Scientist: The target is a Toprim domain-containing protein from Aneurinibacillus: MIVNKVIIVEGKTDKKRLEKIIAEPVEIICTHGTLSSKKLEDIYHQAGDADIYIFVDEDSSGRKLRSQLRNEFPNAYHLYTRRSYTEIARTPYEYLAKILWDAHIEINKTVIL

The starting binder is a nanobody: QVQLQESGGGLVQAGGSLRLSCAASGRFFSNYIVAWFRQTPGKEREFVAAIFWSDGSTLYADSVKGRLTISRGNAKNTVSLQMNVLKPDDTAVYYCAASEISDEPTPGYWGQGTQVTVSS

Co-folded model of the target and the binder:
Amino acid sequence: MIVNKVIIVEGKTDKKRLEKIIAEPVEIICTHGTLSSKKLEDIYHQAGDADIYIFVDEDSSGRKLRSQLRNEFPNAYHLYTRRSYTEIARTPYEYLAKILWDAHIEINKTVIL
Amino acid sequence: QVQLQESGGGLVQAGGSLRLSCAASGRFFSNYIVAWFRQTPGKEREFVAAIFWSDGSTLYADSVKGRLTISRGNAKNTVSLQMNVLKPDDTAVYYCAASEISDEPTPGYWGQGTQVTVSS
């Protein structure tokens, strides 16, 4: 499978929710908390030439993680959940689909109704 | 408790236009999504377009993007589907549907459908 897009999320729950929506090959990488130099190196090599999308929660830990990832991957695209939901895990699938659609990621339209 | 009624269907020649309307008997609250689907005999129902009631943002199937436009209608609690440059492949029964967006499953509300026929 050839992968031209990589999405970086915080945890496995986030990954599972996005996998139900995405309808094209995308590698989803979980950070599982603090970013080590080794983890960053692994992300860099795993992503290769793929477009990188940073999609983390809008709480304090997520904002810190996003800041670290922005510094390490300055050309990455940034996805944000709605302020009212804060977390990907609490965001309805329809809104996650809209976020991904607006970022030109193919979505499974069956999550709409 | 929302009941939906579609109108505006009919026969049109290829390249023509139609405007479908969907009227709700109840109120669309801010957390609703309203959508159009279409179905041809022997095929599964196909997503066409959706509008988020909260901010008016929209989604479209690739096959209709640029030709069909979903919007809030002129009348209260209505949704429109403006259909331009119609093709024979657009022939279908068009259904209006609505549902409350939440983190819990909610049933959708569906209209009875309106026939659109595009002749070549």

Numbering each chain sequentially, without an antibody scheme, where do they meet?

Colleague: The binder's CDR2 loop meets target Arg82, Glu94, Tyr95, Lys98 and Trp101, while CDR3 covers Pro92, Glu94 and Tyr95. All three loops and the framework contact the target's tail at Ile112 or Leu113. All structures and outcomes here are computed predictions, untested by experiment.

Scientist: What happens with binder swaps I33Y in CDR1 and S54F in CDR2?

Colleague: The predicted effect is strongly negative. In the parent sequence, our running best, Ile33 rests against target Ile112 and Ser54 hydrogen-bonds to target Arg82. Both swaps add bulk, and phenylalanine lacks serine's hydroxyl, but the design has no reliable placement and neither swap can be singled out.

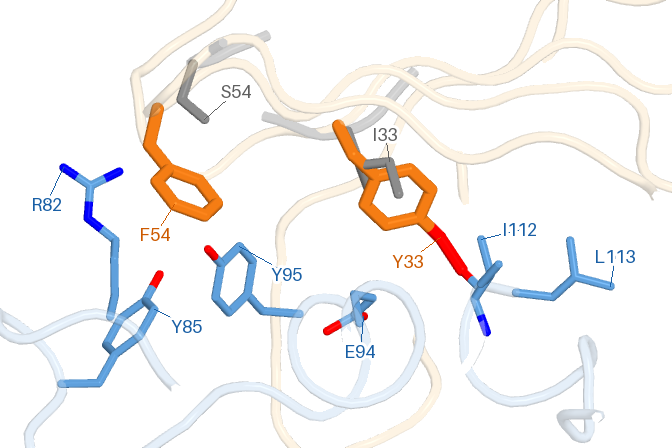
I33Y and S54F near target Arg82 and Ile112, with old side chains gray, new ones orange and target residues blue. Dashes in these pictures mark polar contacts in a single prediction; the description keeps to bonds found in a majority of the models.

Scientist: And S57K in CDR2 with A98G in CDR3?

Colleague: That comes out behind in the prediction. Binder Ser57 and Ala98 only graze target Lys98 and Leu113, respectively, and the new arrangement is uncertain. Repulsion between lysines or a looser backbone from glycine could contribute.

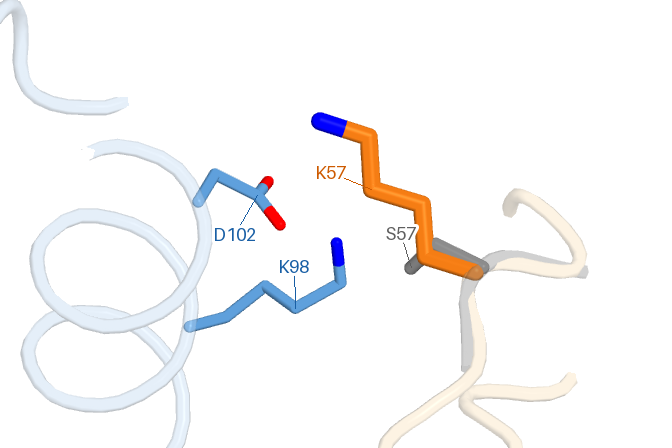
S57K laid onto the parent's pose, near target Lys98 and Asp102.

Scientist: What about I33P alone?

Colleague: It falls far behind in the prediction. The parent's contact with target Ile112 gives way to an unresolved pose. Proline restricts the backbone and removes an amide hydrogen, so it may distort this part of CDR1.

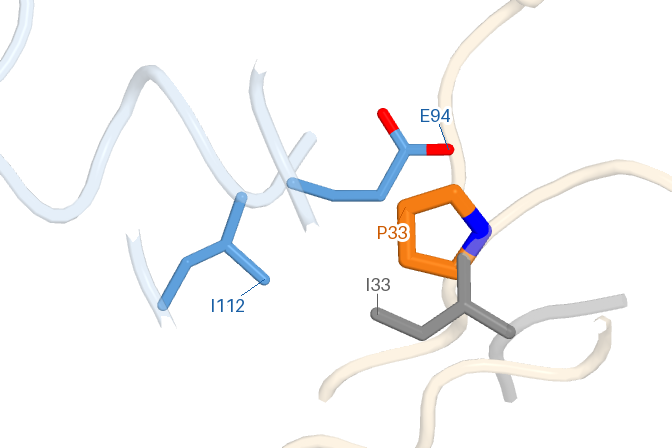
I33P near target Glu94 and Ile112.

Scientist: How does I101W in CDR3 fare?

Colleague: Its predicted effect is strongly negative. Binder Ile101 fits against target Pro92, Glu94 and Tyr95, whereas the tryptophan design cannot be placed confidently. The double ring is probably too large for that spot.

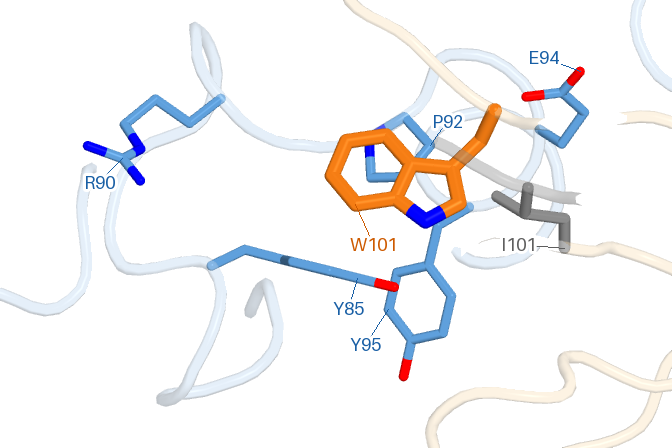
I101W near target Pro92, Glu94 and Tyr95.

Scientist: And S99K with I101V, both in CDR3?

Colleague: This design comes out ahead in the prediction and becomes the parent sequence. Binder Lys99 keeps serine's contact with target Leu113 and adds a salt bridge to Glu94. Binder Val101 touches the same residues as isoleucine. Elsewhere, binder Ala97 gains packing against target Leu113, while Ser54 loses its bond to target Arg82. The charge pairing is a plausible cause, though the swaps are not separated.

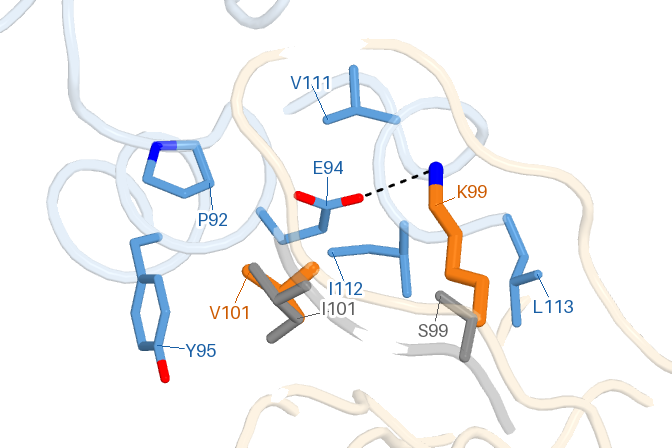
S99K and I101V near target Pro92, Glu94, Tyr95 and Leu113.

Scientist: What do T58K in CDR2 and V101L do?

Colleague: The predicted effect is neutral, so neither is kept. Binder position 58 loses its backbone hydrogen bond to target Lys98, and Leu101 reaches target Pro92 and Glu94 but misses Tyr95. CDR2 also rearranges: Ser54 and Asp55 trade partners, now bonding to target Arg82 and Tyr95, respectively, and Ser57 settles against target Lys98. Gains and losses may cancel.

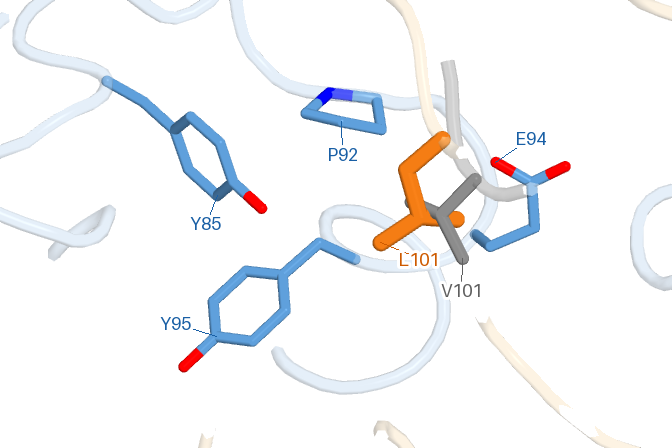
V101L near target Pro92, Glu94 and Tyr95.

Scientist: How about S57W in CDR2?

Colleague: It comes out behind in the prediction. Where serine only brushes target Lys98, tryptophan lies against Arg82, Tyr95 and Lys98, and hydrogen bonds appear elsewhere. These contacts don't explain the decline; touching more of the target is no guarantee of improvement.

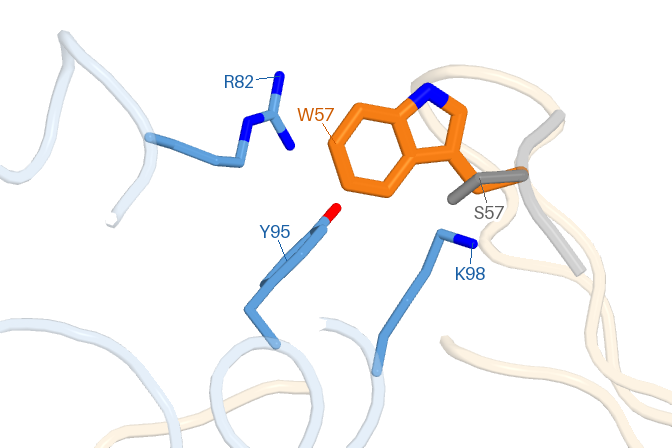
S57W near target Arg82, Tyr95 and Lys98.

Scientist: And L59V in CDR2 with S102V in CDR3?

Colleague: The predicted effect is large and negative. Binder Leu59 lies against target Lys98 and Trp101, while Ser102 skims target Pro92, Tyr93 and Glu94. With the valines, no dependable pose emerges. A shorter side chain at 59 might lose its reach, but either swap could be responsible.

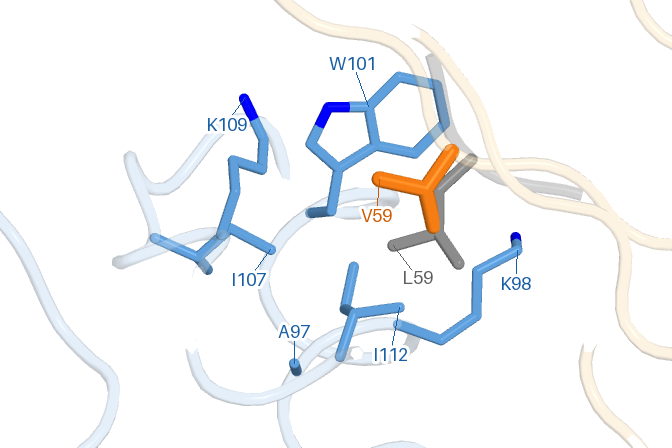
L59V near target Lys98 and Trp101.

Scientist: What does S57G do?

Colleague: It comes out level in the prediction, and serine stays. Both residues make only glancing contact with target Lys98, suggesting that the serine hydroxyl contributes little.

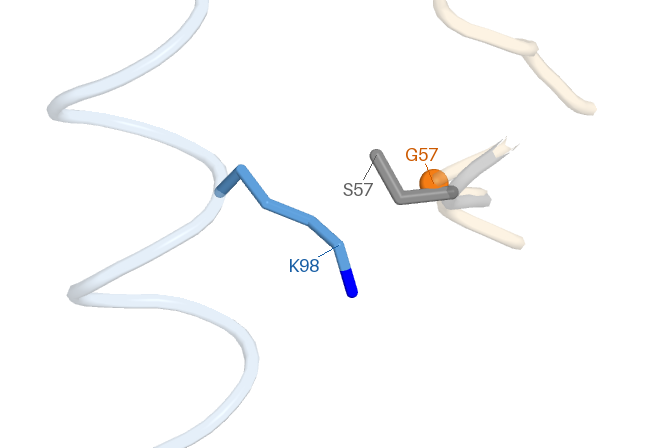
S57G near target Lys98.

Scientist: And A97I, at the base of CDR3?

Colleague: Here the predicted effect is negative. Binder Ala97 nestles against target Leu113, which the larger isoleucine hardly touches, although binder Lys99 gains contacts along the target's tail. The branched side chain may shift how that tail sits.

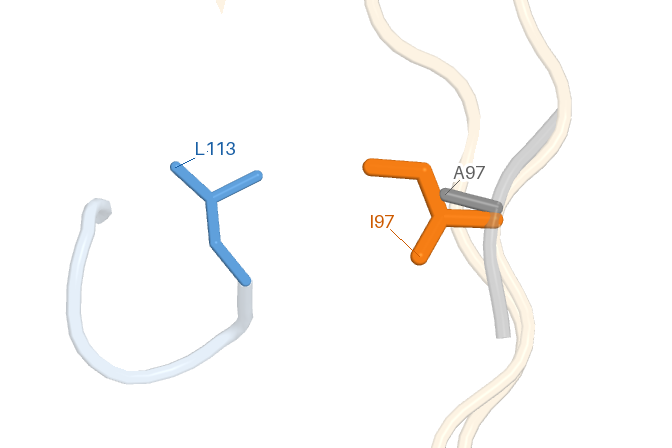
A97I near target Leu113.

Scientist: What about F52I in CDR2 with A97D?

Colleague: That design lands far behind in the prediction. In the parent sequence, Phe52 covers target Glu94, Tyr95 and Lys98, and Ala97 meets target Leu113; afterward, the binder has no trustworthy placement. Losing an aromatic face and putting a charge beside leucine could both hurt.

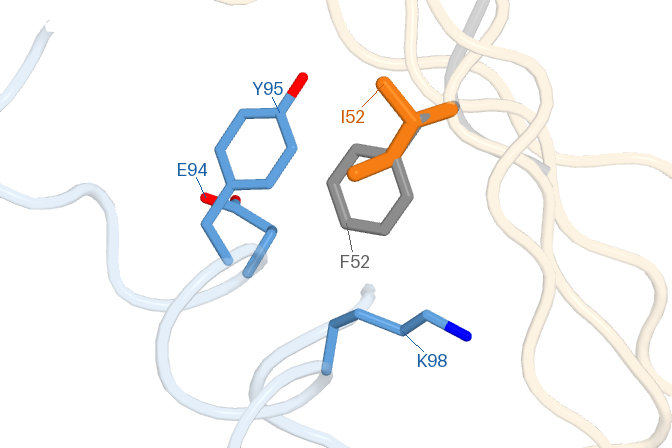
F52I laid onto the parent's pose, near target Glu94, Tyr95 and Lys98.

Scientist: How do F29S in CDR1 and K99R fare?

Colleague: The prediction is essentially unchanged, and neither carries forward. Binder position 29 makes no lasting contact either way. Arginine preserves the salt bridge to target Glu94 and the packing against Leu113, and binder Ser54 regains its bond to target Arg82. Either long, positive side chain seems to serve.

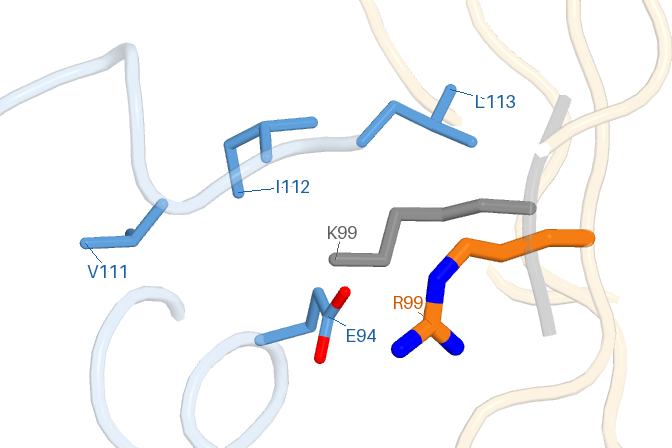
K99R near target Glu94 and Leu113.

Scientist: And A97S with S102T?

Colleague: Together their predicted effect is negative, even with some new contacts around CDR2. Binder Ser97 loses alanine's contact with target Leu113, while Thr102 stays as peripheral as serine. A polar group may suit that leucine poorly, though the pair leaves the cause open.

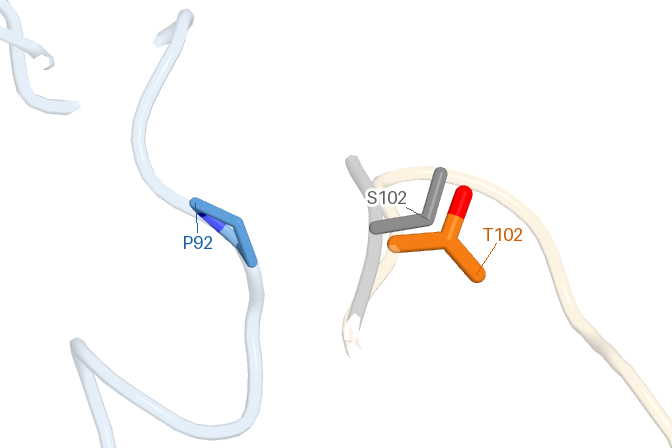
S102T near target Pro92.

Scientist: What does F52I do by itself?

Colleague: It comes out behind in the prediction. Isoleucine still meets target Glu94 and Tyr95 but loses Lys98, and new CDR3 hydrogen bonds apparently don't compensate. The broad ring probably spans this helix better. The milder decline suggests that A97D adds harm in the earlier pair.

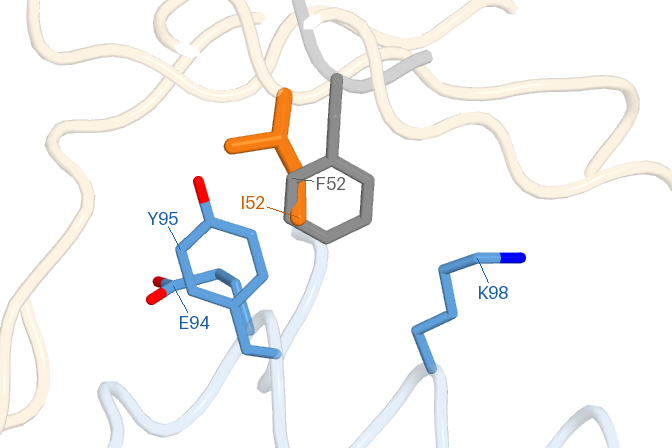
F52I near target Glu94, Tyr95 and Lys98.

Scientist: How about D103L in CDR3?

Colleague: The predicted effect is positive, and Leu103 joins the parent sequence. Aspartate only skirts target Arg17, Arg90 and Pro92, whereas leucine settles onto the loop of Arg90, Thr91 and Pro92. Despite the arginines, this patch seems to reward nonpolar packing, presumably against the proline ring and the carbon portions of its neighbors.

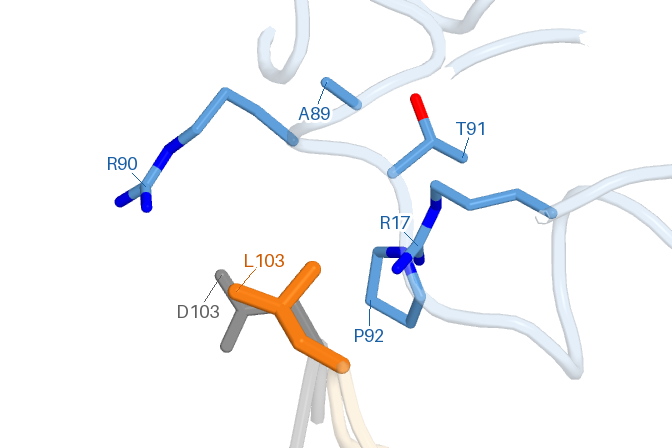
D103L near target Arg17, Arg90, Thr91 and Pro92.

Scientist: And P105M with G108V, further along CDR3?

Colleague: This design comes out far ahead in the prediction, and both swaps are kept. Binder Pro105 has no stable contact, but methionine reaches target Tyr93 and Ile112. Binder Gly108 grazes target Leu113, while valine sits against Val111. The framework contacts shift too: Phe37 moves from target Leu113 to Lys109 and Thr110, and Phe47 gains target Trp101. Binder Ile33 loses target Ile112, and binder Val101 loses target Glu94. Added hydrophobic packing probably drives the gain, though neither swap can take sole credit.

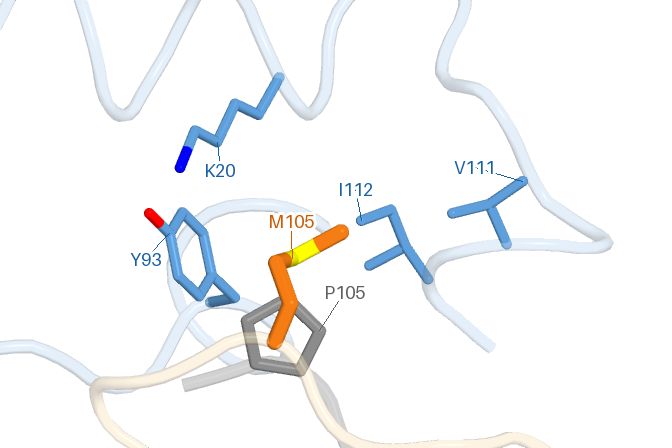
P105M near target Tyr93, Val111 and Ile112.

Scientist: Which design is best overall?

Colleague: The one carrying S99K, I101V, D103L, P105M and G108V, which has a confidently modelled interface and is far ahead of the start in the prediction: QVQLQESGGGLVQAGGSLRLSCAASGRFFSNYIVAWFRQTPGKEREFVAAIFWSDGSTLYADSVKGRLTISRGNAKNTVSLQMNVLKPDDTAVYYCAAKEVSLEMTPVYWGQGTQVTVSS

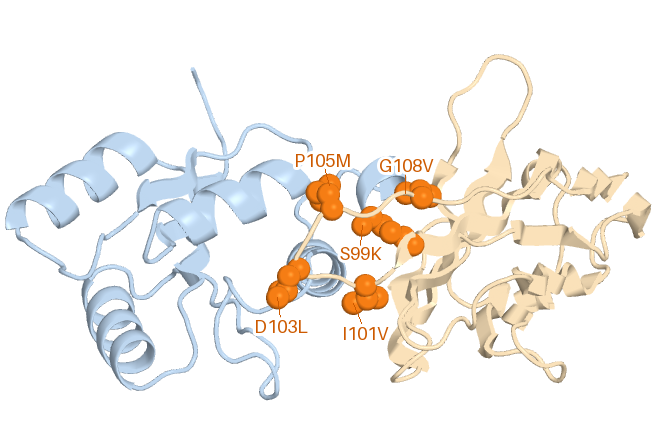
The final complex, with the target pale blue, the binder pale orange and side chains that differ from the start as orange spheres.

Scientist: So what does this target want from a binder?

Colleague: The predictions favor a CDR3 that combines a charge pair with nonpolar packing. That means lysine or arginine at binder position 99 facing target Glu94, a modest aliphatic residue at 101 beside target Pro92, and Leu103 on the target loop from Arg90 to Pro92. Binder Met105 and Val108, favored as a pair, cover target Tyr93, Val111 and Ile112.

They also favor keeping binder Ala97 small and nonpolar and Phe52 aromatic. The best design retains Leu59 against target Lys98 and Trp101, Asp55 paired with target Arg82, and framework Phe37 and Phe47 along the target's tail.

They argue against proline at binder position 33, tryptophan at 57 or 101, and isoleucine at 52 or 97. Polar residues at 97 and a shorter one at 59 also look unfavorable, though that evidence comes only from paired swaps.